The target is a gamma-glutamylcyclotransferase family protein from Bacillaceae.

Target sequence: MSSKSQIQDKNMKSSLVFVYGTLRKGESNHHLLAGTNCVNERAWINGTLYDTGQGYPALSLTPFGSVYGEVYEVDDKLISKLDQLEGYQFGRERNLYEREMKKIMTNDGLVETYIYTVDHNPSLCIKRIECGDWVNRS

Starting minibinder: MKKVRVIDTFKAKDFFKKVDELGLNIFLFEESEEEKKIREKFLEEEGLDEEDFEALFIGFNEEEGYFLFLLKDKTFRLAKLEP

Co-folded model of the target and the binder:
Amino acid sequence: MSSKSQIQDKNMKSSLVFVYGTLRKGESNHHLLAGTNCVNERAWINGTLYDTGQGYPALSLTPFGSVYGEVYEVDDKLISKLDQLEGYQFGRERNLYEREMKKIMTNDGLVETYIYTVDHNPSLCIKRIECGDWVNRS
Amino acid sequence: MKKVRVIDTFKAKDFFKKVDELGLNIFLFEESEEEKKIREKFLEEEGLDEEDFEALFIGFNEEEGYFLFLLKDKTFRLAKLEP
């Protein structure tokens, strides 16, 4: 009875996630994306990238600045694991990072993806990464 | 008084290539009164409608500033930013 073919024509049962830090190719947490499809190896969002000084970056959505990253297609199980990594729980008044849906500039134009951000958190927004690129930071 | 002179057209898939070639720092120009004036002038000069428009980016390097107009047909119009 278990047929998945019934839904293949209409849906990709997955979400897009923009990653800009330790989940990127070659970074410490990239293994969590093993087996996923990287749909854009280069993507961009308006914002400010910070080095938290703790081995990972933070992204604050600001009207200026650039943040570069990658886009991956992930299923619901993986989203739950990423939420745990980012300290996000739906409905909680305060999270370490928030998961938002935002427009990301890609080779396909602007696409909507999930992204993990911080908002006005001075304890995480320590040192700006001027180039906006965690992997190529100096 | 300021003109929006398009100097190049390219496809959205070439966005990062163009950014790299020109050495641009870019950001999305948020909706504002100034953005609206620039967008409306661009649309008028190009013979386009509001429904053709997707977004306006600003790009700059050490020498030049640019407007990058993204259209819904997944093309960009590049215009030089003039004082």

Every structure and every verdict on binding here is predicted by computer rather than measured.

We begin with L28N+F57Y, on the binder's second and third strands. Leu28 makes a backbone hydrogen bond to target Asn46, and Phe57 rests against target Met105. This mutant is predicted to bind far worse, so the starting design remains the parent, the one we build on. No reliable binding pose emerges. Both substitutions make a hydrophobic side chain more polar, which may disturb packing, but we cannot separate their effects.

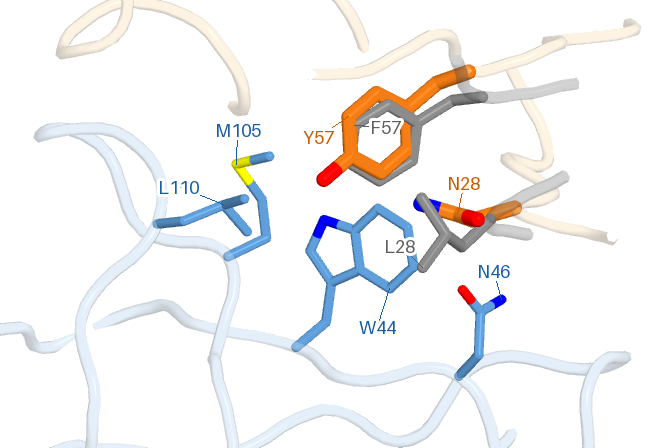
L28N+F57Y near target Trp44, Asn46, Met105 and Leu110, with old side chains gray, new ones orange and target residues blue. Dashes in these pictures mark polar contacts in a single prediction; the discussion ignores those that don't recur across predictions.

F15K changes a residue in the binder's first helix that also lies against target Met105. Predicted affinity falls sharply, and the binder cannot be placed with confidence. A charged lysine is probably a poor replacement for a nonpolar ring beside methionine.

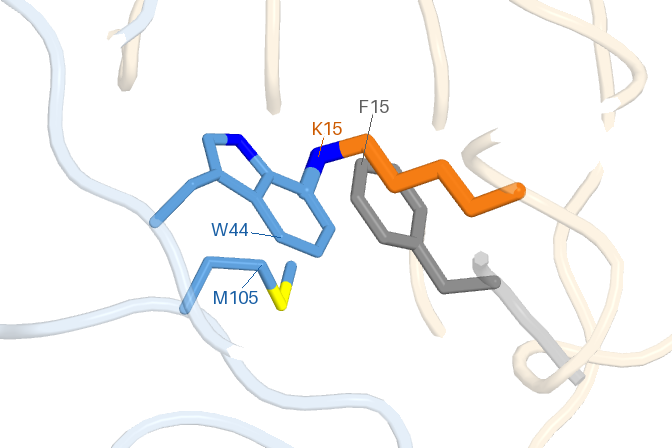
F15K beside target Trp44 and Met105.

In the same helix, A12E replaces an alanine that only grazes target Met105, Thr106, Asn107 and Gly109. Predicted affinity is about the same, and we keep the parent. Glu12 reaches target Asp108 and Gly109, while binder Phe16 takes over from Lys13 in packing against target Asn107. This edge of the interface seems to accommodate glutamate without profiting from it.

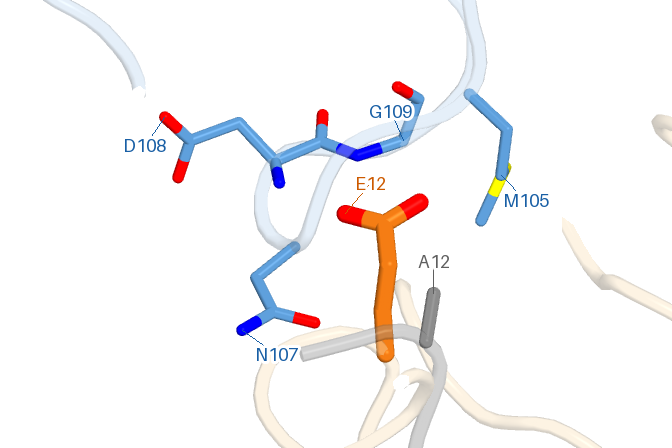
A12E with target Met105, Asn107, Asp108 and Gly109.

I26L alters a second-strand residue that leans on target Trp44. The mutant is predicted to bind better and becomes the parent. Leu26 still meets Trp44, and binder Lys13 stops packing against target Asn107, so the contacts offer no clear explanation. Moving the side chain's branch away from the backbone may give a more comfortable fit against the indole ring.

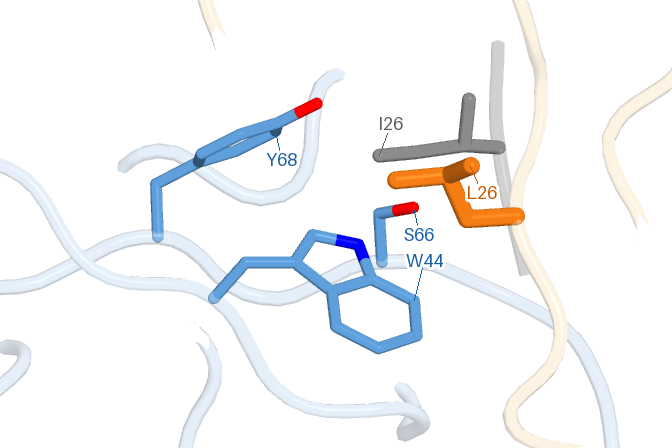
I26L with target Trp44, Ser66 and Tyr68.

Back in the first helix, consider D14N+F16L. Asp14 just brushes target Asn107, whereas Phe16 nestles among target Arg42, Ala43, Trp44, Tyr68, Thr106 and Asn107, with a backbone hydrogen bond to the last. Predicted affinity falls steeply, and no dependable pose is found. Losing such a well-surrounded ring is the likelier cause, though this pair alone cannot establish that.

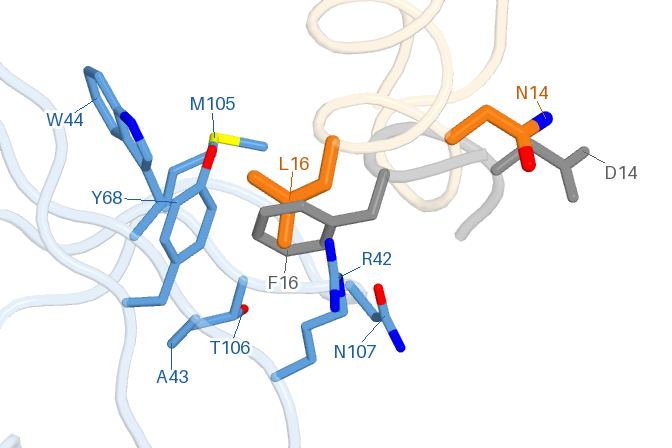
D14N+F16L with target residues including Arg42, Trp44, Tyr68 and Asn107.

F16Y adds a hydroxyl to that same binder ring, in its niche by target Trp44 and Tyr68. The mutant is predicted to bind much worse. With no trustworthy pose to inspect, we can only infer that the niche lacks room for the hydroxyl, or a partner to hydrogen-bond with it.

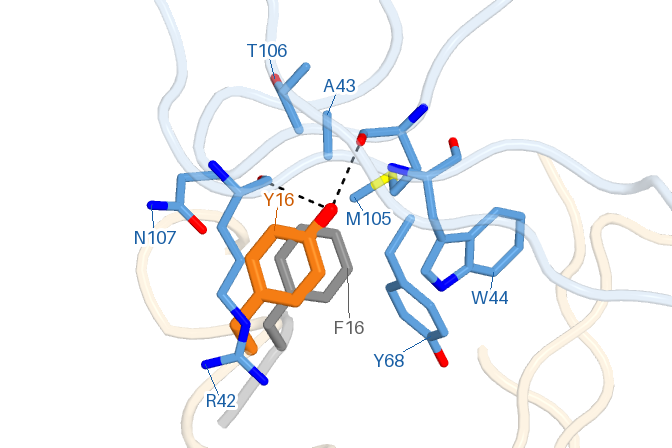
F16Y among target residues including Arg42, Ala43, Trp44 and Tyr68.

E30H takes us to a binder loop, where Glu30 forms a salt bridge with target Lys103. Predicted affinity hardly moves, and the parent stays. His30 lies against target Pro63 instead, and binder Glu54 picks up contact with target Leu110. Either the new packing offsets the lost bridge, or the bridge contributes little.

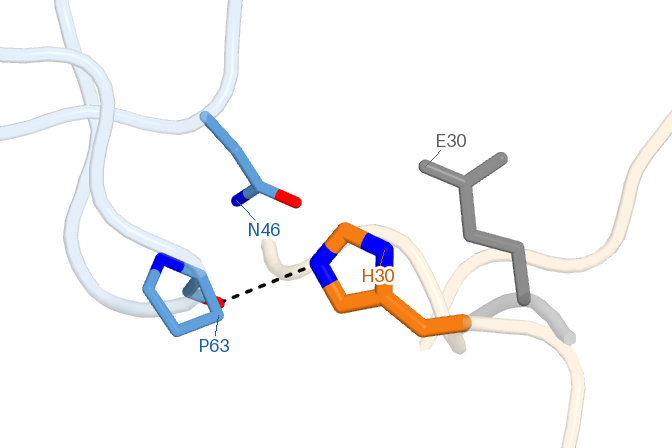
E30H near target Asn46 and Pro63, with the parent overlaid on the mutant's pose.

K13A+F15Y changes two residues of the first helix. Lys13 hydrogen-bonds to target Asn107, backbone to backbone, and Phe15 touches target Met105. There is a large fall in predicted affinity, and no convincing complex forms. Alanine can in principle keep a backbone bond, so suspicion falls on Tyr15, which, like lysine earlier, brings polarity to a hydrophobic contact. A cost from K13A remains possible.

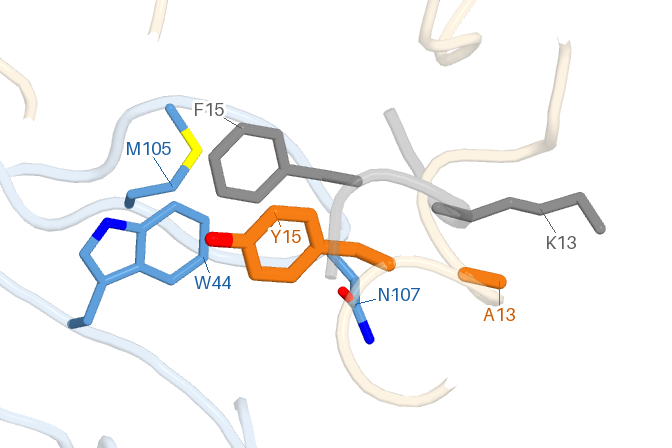
K13A+F15Y with target Trp44, Met105 and Asn107.

Now F16L comes alone, replacing the binder ring that lies between target Trp44, Tyr68 and their neighbours. It is predicted to bind far worse, again without a reliable pose. So F16L is damaging even without D14N. Since both leucine and tyrosine fail, the niche appears to need phenylalanine's flat shape together with its nonpolar edge.

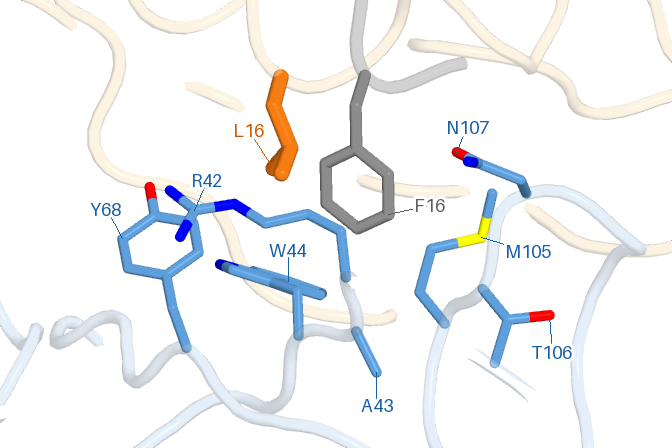
F16L among target residues including Arg42, Trp44, Tyr68 and Thr106.

E30Q+L70V removes the loop charge that pairs with target Lys103 and shortens a fourth-strand residue touching target Met105. Predicted affinity rises, and this mutant is the new parent. Gln30 has no lasting contact with the target, and Val70 sits against target Leu110. Binder Glu54 now bridges to Lys103 and also meets Leu110, while binder Lys74 reaches target Asp108. Some backbone hydrogen bonding from the first helix to target Asn107 is lost. The smaller valine may let the sheet settle differently, but neither substitution can be credited alone.

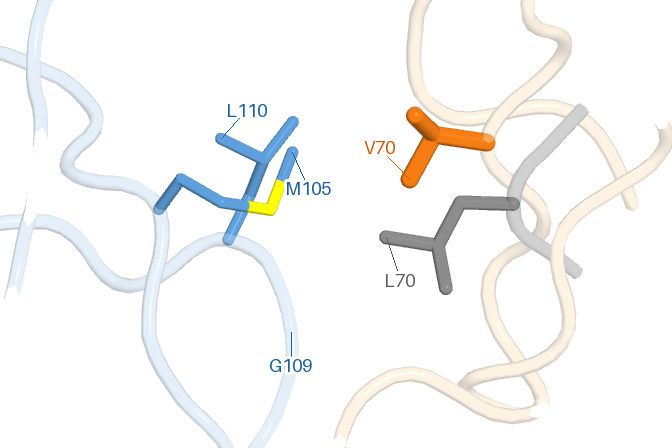
L70V with target Met105, Gly109 and Leu110.

On the second strand, F27N swaps a ring that contacts target Phe64 for a small amide. This one is predicted to bind better, and we carry it forward. Asn27 still touches Phe64, so the contacts leave the gain unexplained. Perhaps a compact polar residue fits more easily along this target loop than a bulky ring does.

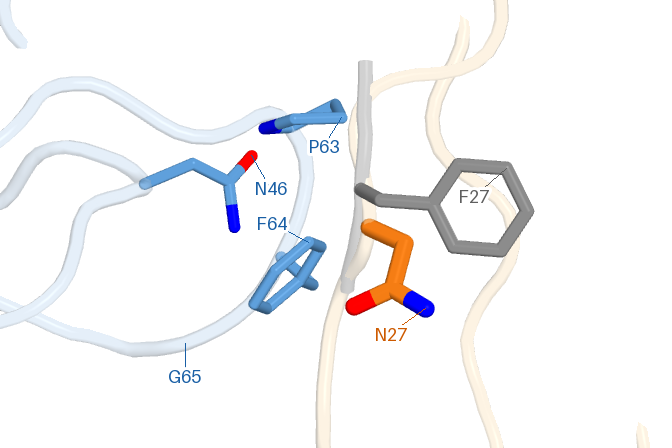
F27N beside target Asn46, Pro63, Phe64 and Gly65.

D52E lengthens a binder loop residue that has no regular partner on the target. Predicted affinity is essentially unchanged, so the parent stands. Glu52 finds no partner either, as one might expect when the same charge is kept away from the interface.

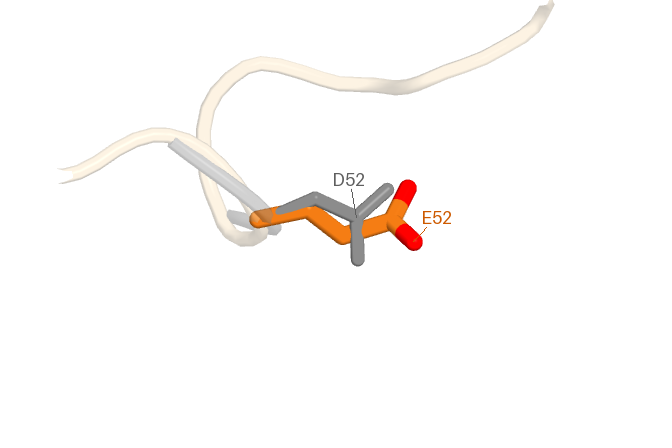
D52E, with no target residue near enough to show.

L26I+N27F restores the original second-strand residues. In the parent, Leu26 touches target Trp44 and makes a backbone hydrogen bond to target Asn46, while Asn27 touches target Phe64. Predicted affinity falls a long way. The restored side chains meet the same aromatic partners, but the backbone bond from position 26 moves to target Ser66. Binder Leu28 loses its backbone bond with target Pro63, and binder Lys74 leaves target Asp108, although binder Phe16 regains a backbone bond to target Asn107. This suggests that Leu26 and Asn27 together help align the strand against the target.

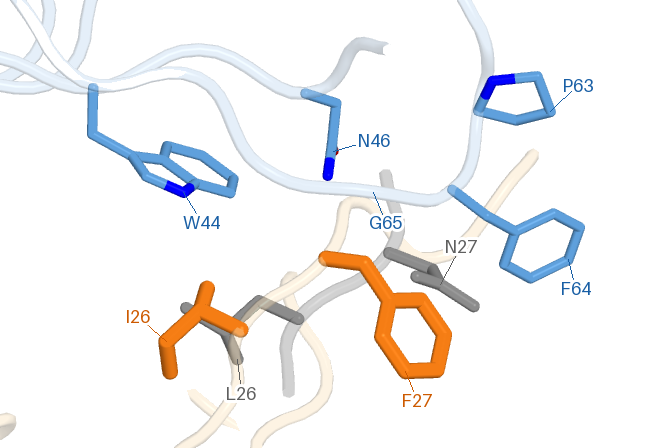
L26I+N27F with target Trp44, Asn46, Pro63, Phe64 and Gly65.

I58M changes a third-strand residue that does not consistently touch the target. The mutant is predicted to bind about as well as the parent, which we retain. Met58 also stays out of contact, and the fold presumably accepts either hydrophobic side chain.

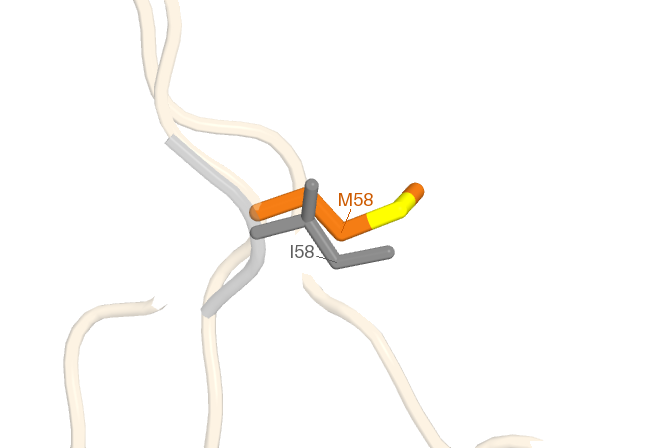
I58M, with no target residue within drawing range.

A12D returns to the first helix, where Ala12 lightly skims the target loop from Thr106 to Gly109. It is predicted to bind far worse. Asp12 presses against Gly109 and hydrogen-bonds to its backbone, and binder Asn27 gains a bond to target Asn46. However, the backbone bonds from binder Leu26 to target Asn46 and from binder Leu28 to target Pro63 disappear, as does binder Val70's contact with target Leu110. Glutamate is tolerated here in an earlier parent, so charge alone is an unlikely explanation. The shorter aspartate may make its bond only by pulling the binder out of position elsewhere.

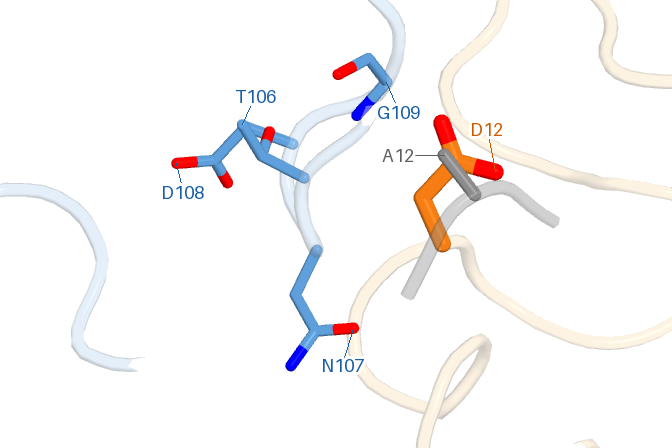
A12D beside target Thr106, Asn107, Asp108 and Gly109.

D52E+F60S pairs a loop substitution with one on the third strand, and neither old residue has a stable contact with the target. Predicted affinity stays roughly level, and the parent is kept. The new residues make no lasting contact either, which probably explains why even losing a large ring matters little here.

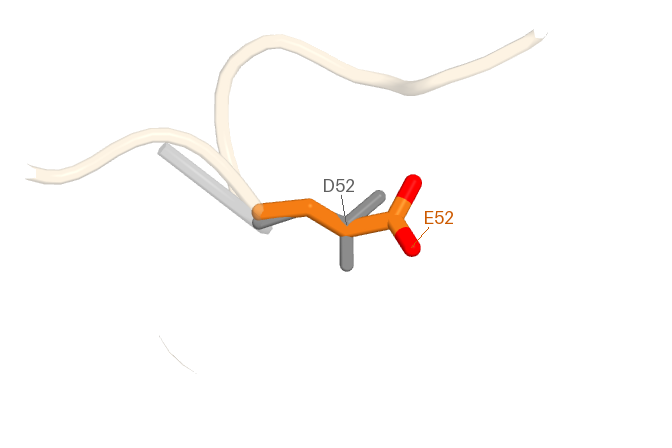
The D52E substitution, with no target residue close enough to appear.

D20E lengthens the first-helix aspartate that forms a salt bridge with target Arg42. We see no real change in predicted affinity, so it is not adopted. Glu20 loses the bridge, while binder Phe15 gains contact with target Trp44. The bridge seems dispensable, or else the added packing makes up for it.

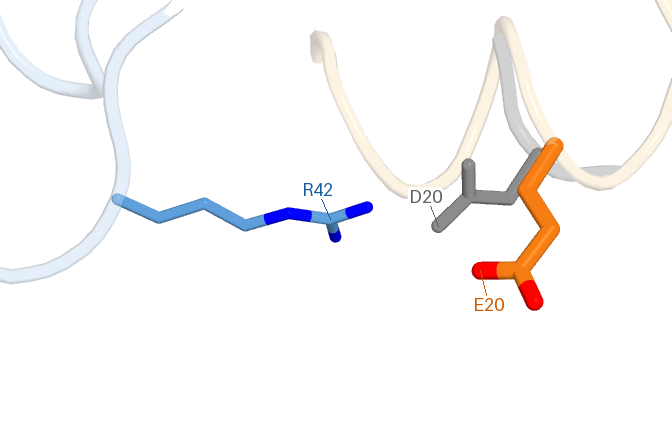
D20E with target Arg42.

The best design therefore carries I26L+F27N+E30Q+L70V. It is predicted to bind far better than the starting design, with a confidently modelled interface.

Final sequence: MKKVRVIDTFKAKDFFKKVDELGLNLNLFQESEEEKKIREKFLEEEGLDEEDFEALFIGFNEEEGYFLFVLKDKTFRLAKLEP

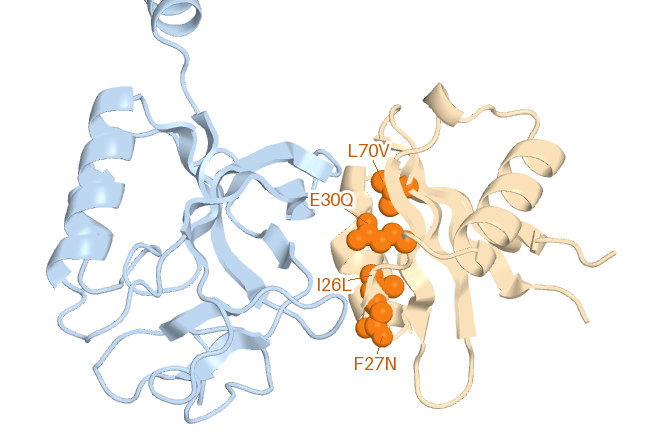
The whole final complex, with the target pale blue, the binder pale orange and side chains that differ from the start as orange spheres.

So what does this target want? In the binder's first helix, the predictions favor phenylalanine at position 16, in the niche around target Arg42, Trp44 and Tyr68, where neither leucine nor tyrosine will do. Nearby, binder Lys13 holds target Asn107 through its backbone. The predictions also favor nonpolar rings around target Met105, supplied by binder Phe15, Phe57 and Phe76. That evidence is most direct for Phe15, since Phe57 is changed only in a pair and Phe76 is untested.

On the binder's second strand, they favor leucine at 26 against target Trp44 and a small polar asparagine at 27 beside target Phe64, with the strand's backbone bonded to target Asn46 and Pro63. Valine at 70, against target Leu110, is favored in combination with glutamine at 30, an arrangement in which binder Glu54 pairs with target Lys103.

Binder positions 52, 58 and 60 tolerate the substitutions tried, and the salt bridges from positions 20 and 30 appear replaceable. What the predictions warn against is adding polarity around target Met105, reshaping binder Phe16, returning to isoleucine and phenylalanine at 26 and 27, and placing aspartate at 12, where a new local hydrogen bond comes with lost contacts elsewhere.